Nanobody design against a glutaredoxin

The target is glutaredoxin 1 from Alphaproteobacteria, a small thiol redox protein. The site centres on a helix that is hydrophobic near its start and rich in charged side chains further along.

Target sequence: MYDIYTRPNCVWCVRAKDLLSRKGIKFNDLDITNDDLRNDLKSKAPGIKTIPQIFMNGKRIGDYNDLVEHLKITNKI

Starting nanobody: QVQLVETGGGLVQPGGSLKLSCAASGSISSIGFAGWYRQAPGKQRELVATMGSAGDFASEDSVKGRFTISRDNAKNTVYLQMNSLKPEDTAVYYCNADFEDDPLVEYWGQGTQVTVSS

Residues are numbered sequentially along each chain, not by an antibody scheme. All structures and outcomes here are computational, judged from predicted interfaces rather than assays. Every mutation is in the nanobody and is made on, and compared with, the best design so far.

Q: What do G32S and E106D do together? Gly32 in CDR1 grazes the target's Arg22, and Glu106 in CDR3 forms a salt bridge with its Arg15.

A: The design ranks lower and has no reliable pose. The shorter acid may fall short of Arg15, or serine may crowd CDR1; the effects cannot be separated.

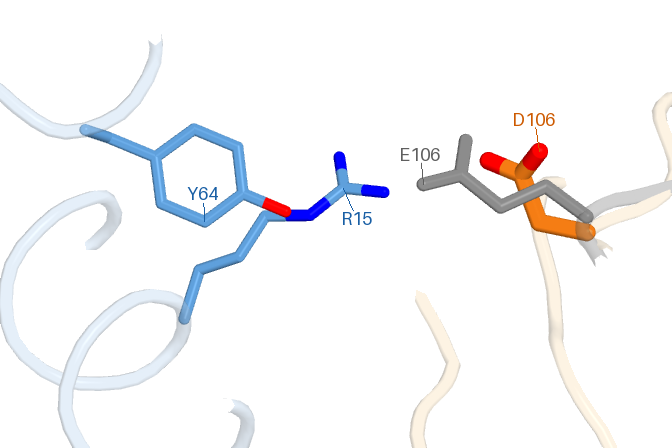
E106D laid onto the earlier pose near Arg15 and Tyr64, with the old side chain gray, the new one orange and target residues blue. These views use one predicted model apiece and draw its polar contacts as dashes; the description keeps to bonds found in a majority of the models.

Q: How does G52E fare? Gly52 in CDR2 lightly touches the target's Val14 and Asp18.

A: It is predicted to be harmful, and the model cannot place the binder confidently. Glutamate probably brings too much bulk, along with a negative charge beside Asp18.

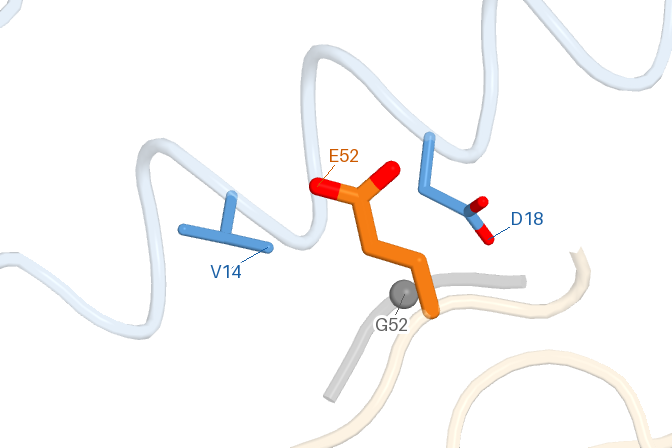
G52E with the target's Val14 and Asp18.

Q: What about I28T, at a CDR1 position with no steady target contact?

A: The ranking is essentially unchanged. Threonine also stays clear of the target, which likely explains the tolerance.

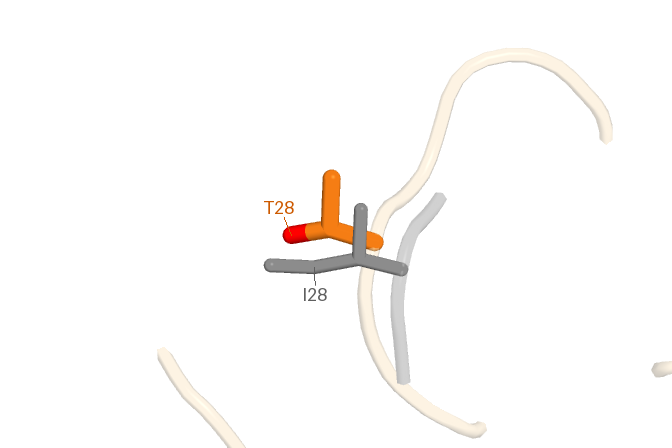
I28T, with no target residue close enough to draw.

Q: Ser59 in CDR2 makes a backbone hydrogen bond to the target's Asn9. What follows from S59Q?

A: The mutation is predicted to be harmless. Gln59 keeps the bond, which seems to depend little on the side chain.

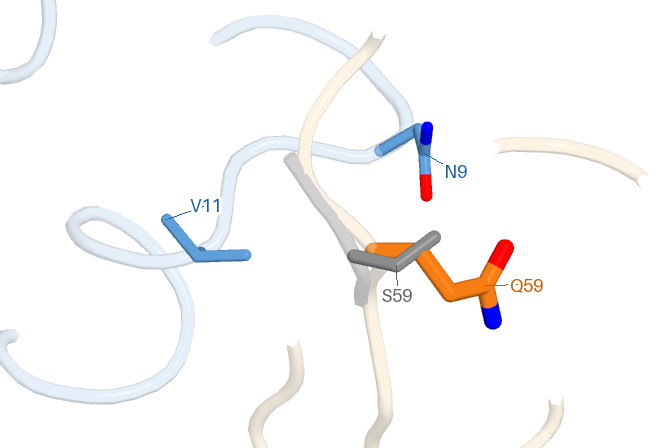
S59Q with the target's Asn9 and Val11.

Q: What happens with S53D? Ser53 in CDR2 hydrogen-bonds to the target's Asp18 through backbone and side chain.

A: The design scores about level, in a shifted pose. Asp53 leaves Asp18, perhaps repelled, and only brushes the target's Ser21. Some packing is lost, but the binder's Phe33 gains Val11 and Val14, and its Asp98 gains a salt bridge with Arg15, apparently an even trade.

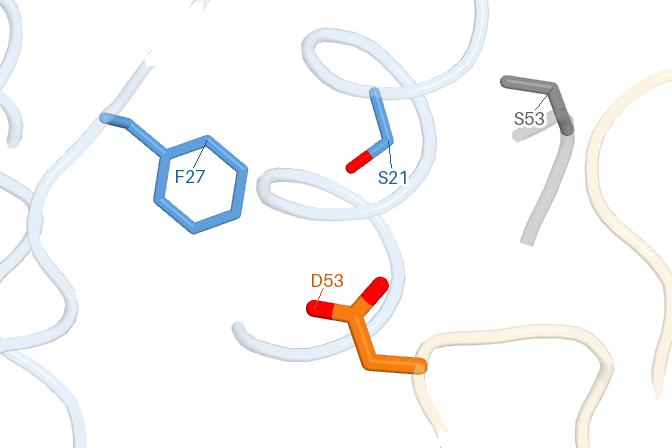
S53D with the target's Ser21 and Phe27, the old binder laid onto the new pose.

Q: Phe99 in CDR3 makes a backbone hydrogen bond to the target's Arg22. What does F99Q do?

A: The modelled interface holds steady. Gln99 keeps the bond, so the ring appears dispensable. The binder's Glu100 gains a backbone bond to Arg22, while its Asp98 comes close to the like-charged Asp18 on the target.

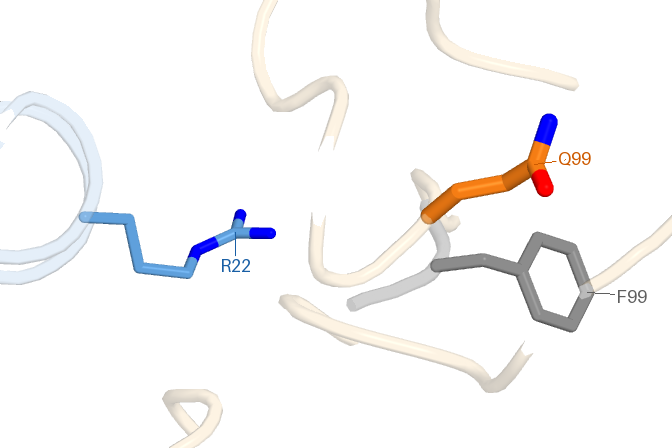
F99Q with the target's Arg22.

Q: And G52K with P103Q? Gly52 skims the target's Val14 and Asp18, while Pro103 in CDR3 rests against its Arg22.

A: This design is less likely to bind, by the model, and finds no dependable pose. Both an acid and a base at 52 have now accompanied a drop, hinting at limited room, though losing proline could also loosen CDR3.

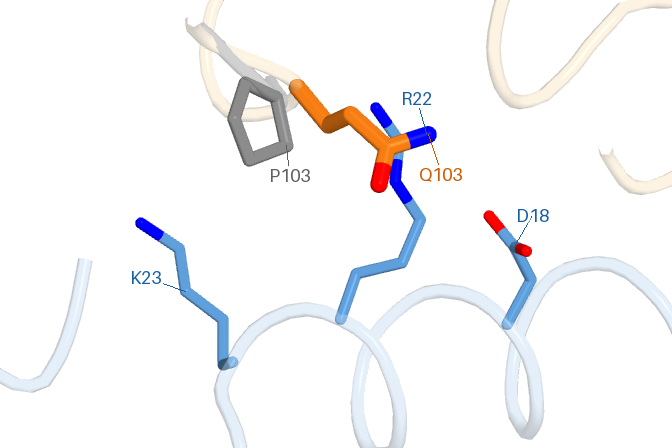
P103Q laid onto the earlier pose, with the target's Asp18, Arg22 and Lys23.

Q: Phe33 in CDR1 lies against the target's Arg15 and Asp18. How does F33L compare?

A: The modelled interface improves, making this the best design so far. Leu33 keeps both contacts, and the binder's Thr50 now packs against and hydrogen-bonds to Arg15, although its Leu104 loses the target's Lys23. The smaller hydrophobic side chain may give Arg15 room to settle.

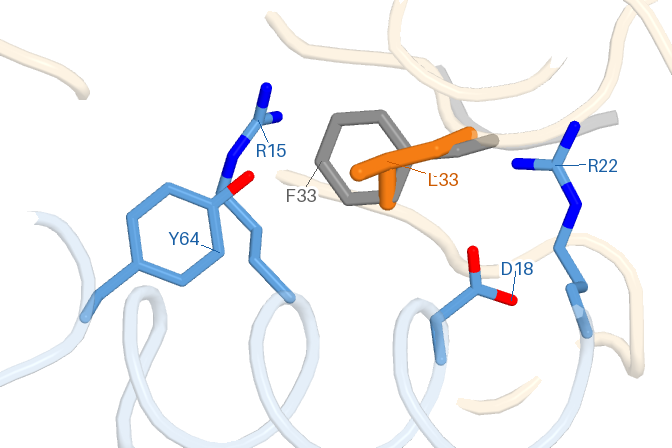
F33L with the target's Arg15, Asp18, Arg22 and Tyr64.

Q: What comes of D56W and A58L in CDR2? Asp56 hardly reaches the target's Val14, and Ala58 sits against its Asn9, Cys10 and Val11.

A: The design ranks far higher, and both mutations are carried forward. In a shifted pose, Trp56 packs against the target's Lys17, Asp18 and Phe27, with a backbone hydrogen bond to Asp18 and a hydrogen bond to Ser21. Leu58 keeps alanine's partners. The binder's Ala54 gains Asp18, Ser21 and Arg22, while residues 33, 47 and 50 lose some packing. The broad indole plausibly covers surface that aspartate left bare, and leucine may fit more snugly, but neither is tested alone.

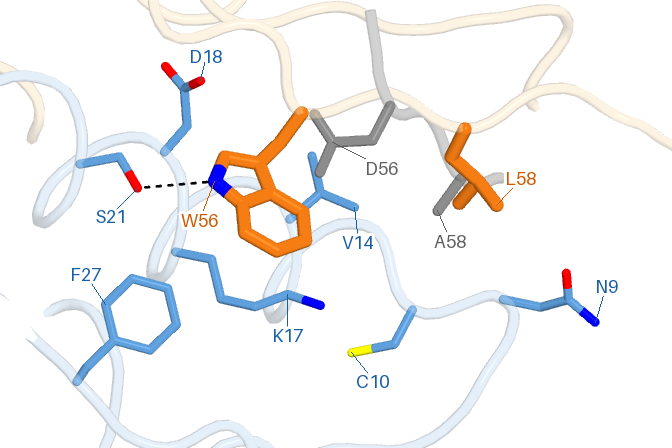
D56W and A58L with the target's Asn9, Cys10, Val14, Lys17, Asp18, Ser21 and Phe27.

Q: What if those positions change through W56Y and L58A? Trp56 holds the target's Lys17, Asp18, Ser21 and Phe27, and Leu58 covers Asn9 to Val11.

A: The design scores far below the best design so far, with no trustworthy pose. Tyrosine may not reproduce the indole's shape and bonding, and alanine offers less hydrophobic surface. Either or both could be responsible.

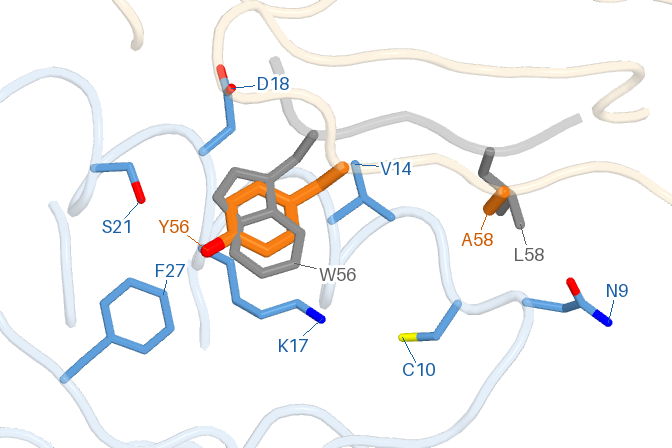
W56Y and L58A with the target's Asn9, Cys10, Val14, Lys17, Asp18, Ser21 and Phe27.

Q: How do E100D and E106Q fare in CDR3? Glu100 leans on the target's Arg22, and Glu106 packs and forms a salt bridge with its Arg15.

A: The pair is predicted to be helpful, and both are kept. Asp100 forms a salt bridge with Arg22. Gln106 only grazes the target's Trp12 and Arg15, and the binder's Pro103 loses a backbone bond to Arg15. The new bridge may outweigh these losses, since the binder's Asp98 also pairs with Arg15, but the credit cannot be divided.

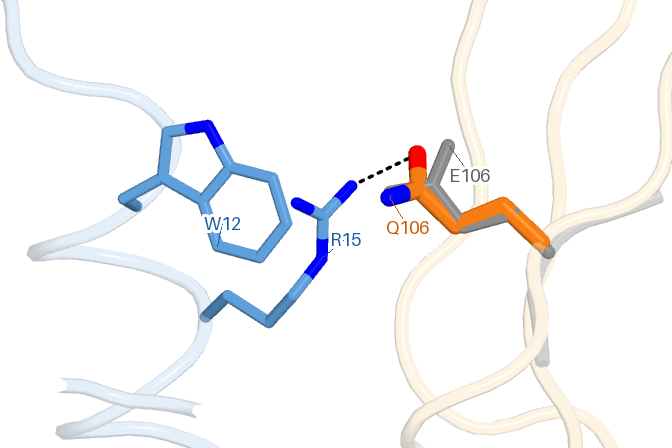
E106Q with the target's Trp12 and Arg15.

Q: Ser53 now bonds to the target's Asp18 only through the backbone. What does S53A do?

A: The ranking barely moves. Ala53 keeps that bond, suggesting the hydroxyl is unnecessary in this pose.

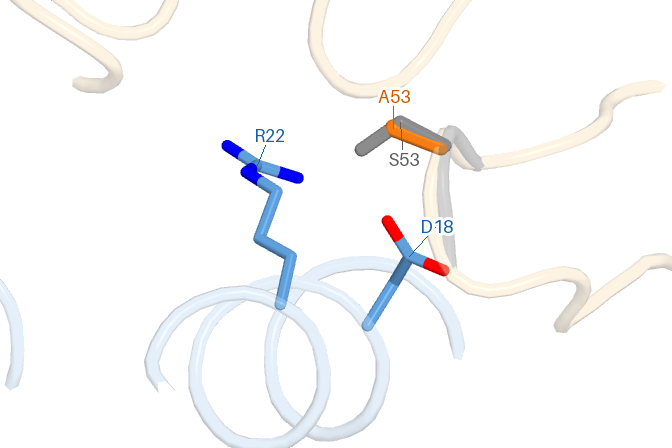
S53A with the target's Asp18 and Arg22.

Q: Asp98 in CDR3 forms salt bridges with the target's Arg15 and Arg22. What is the effect of D98S?

A: The modelled interface deteriorates sharply. Ser98 merely brushes Arg15. The binder's Gly55 and Trp56 also lose backbone bonds to Asp18, and its Asp102 loses a salt bridge with the target's Lys72. New contacts from residues 96, 104 and 106 do not compensate. An acid between the arginines probably steadies the whole interface.

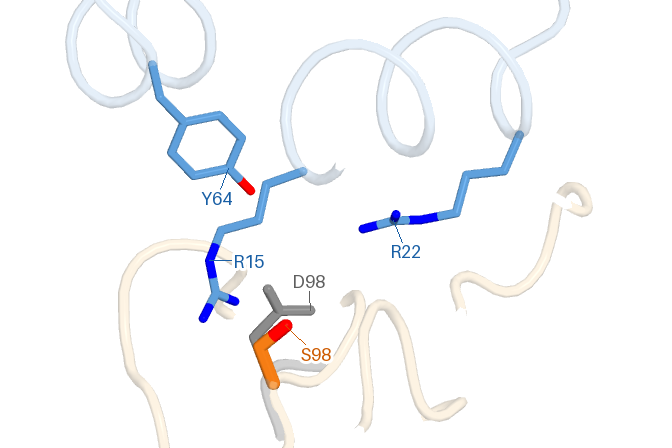
D98S with the target's Arg15, Arg22 and Tyr64.

Q: What about S53A with Q106D? Ser53 has its backbone bond to the target's Asp18, and Gln106 lightly touches Trp12 and Arg15.

A: Together they are predicted to be harmless. Ala53 retains the bond, and Asp106 has no steady contact. Position 106 seems peripheral in this pose, so restoring an acid there brings nothing.

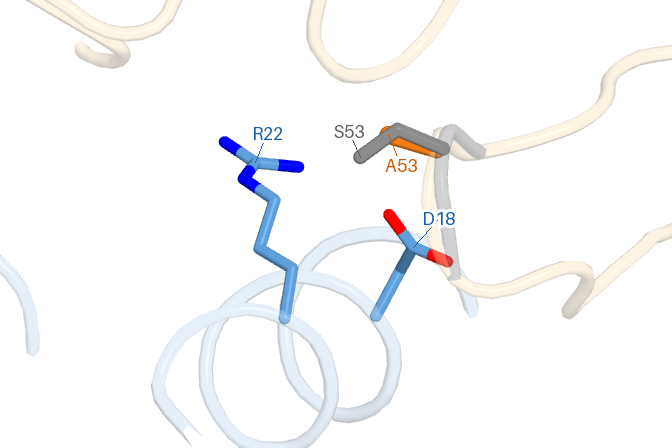
S53A with the target's Asp18 and Arg22.

Q: Leu104 in CDR3 now packs against the target's Asn65 and Val68. How does L104S compare?

A: It ranks about the same. Ser104 keeps only Val68, while the binder's Gln106 settles against the target's Trp12 and Arg15. That may offset the loss, or leucine's bulk may matter little here.

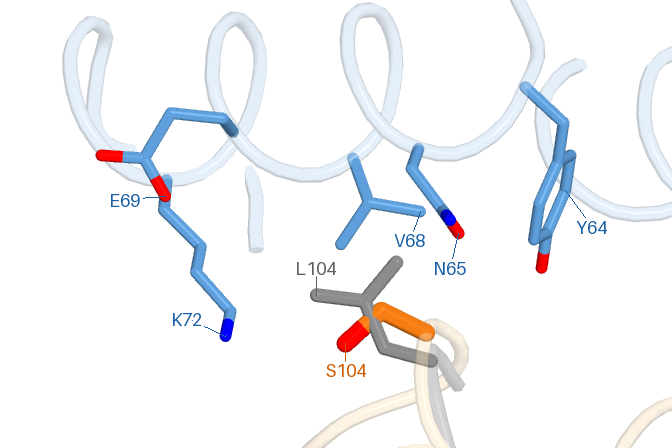
L104S with the target's Tyr64, Asn65, Val68, Glu69 and Lys72.

Q: What happens when S53A joins D98E? Ser53 bonds to the target's Asp18, and Asp98 bridges its Arg15 and Arg22.

A: The design scores on a par with the best design so far. Ala53 keeps its bond. Glu98 preserves the salt bridges, packs against Arg15 and hydrogen-bonds to the target's Tyr64, without a net gain. Charge appears to matter more than length.

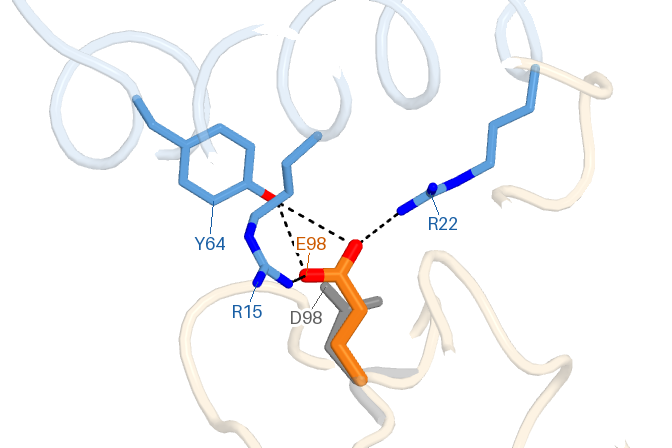
D98E with the target's Arg15, Arg22 and Tyr64.

Q: And G52A with D98N? Gly52 just reaches the target's Asp18, and Asp98 pairs with its Arg15 and Arg22.

A: The design is far less likely to bind, by the model, and its pose is uncertain. Asparagine resembles aspartate but lacks the charge, consistent with the serine result. Even a methyl at 52 might also crowd the helix, so neither mutation alone can be blamed.

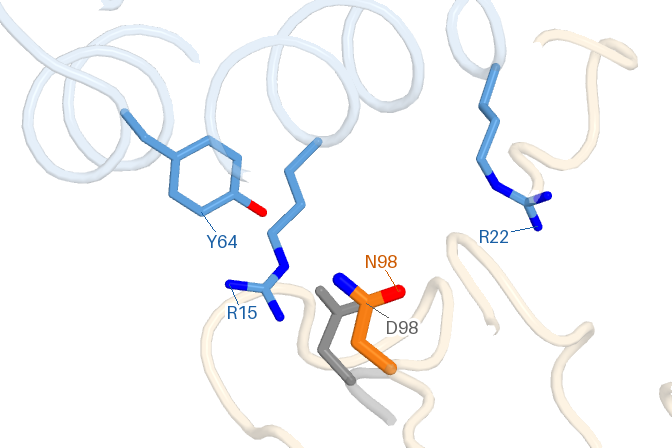
D98N with the target's Arg15, Arg22 and Tyr64.

The best design overall carries F33L, D56W, A58L, E100D and E106Q. It ranks far higher than the start, with a confidently predicted interface.

Final nanobody: QVQLVETGGGLVQPGGSLKLSCAASGSISSIGLAGWYRQAPGKQRELVATMGSAGWFLSEDSVKGRFTISRDNAKNTVYLQMNSLKPEDTAVYYCNADFDDDPLVQYWGQGTQVTVSS

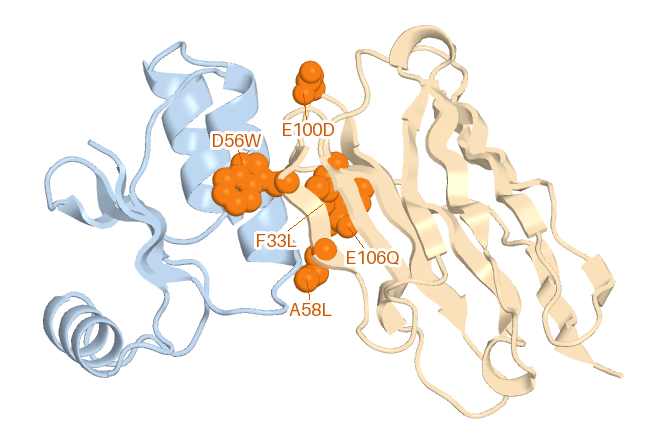
The final complex, with the target pale blue, the binder pale orange and side chains that differ from the start as orange spheres.

So what does this target want? The predictions favor an acid at binder position 98, aspartate or glutamate, between the target's Arg15 and Arg22. In the best design, Asp100 adds a salt bridge to Arg22 and Asp102 one to Lys72. They also favor leucine over phenylalanine at 33, against Arg15, and the pairing of Trp56, over Lys17, Asp18 and Phe27, with Leu58, over Asn9 to Val11. CDR2 residues 53 to 56 hold the target's Asp18 through backbone hydrogen bonds.

Binder positions 28, 53, 59, 99 and 104 tolerate the substitutions tried, and 106 accepts glutamine or aspartate in the final pose. The predictions argue against removing the charge at 98, shrinking 56 and 58 together, and replacing Gly52, although only glutamate is tried there on its own.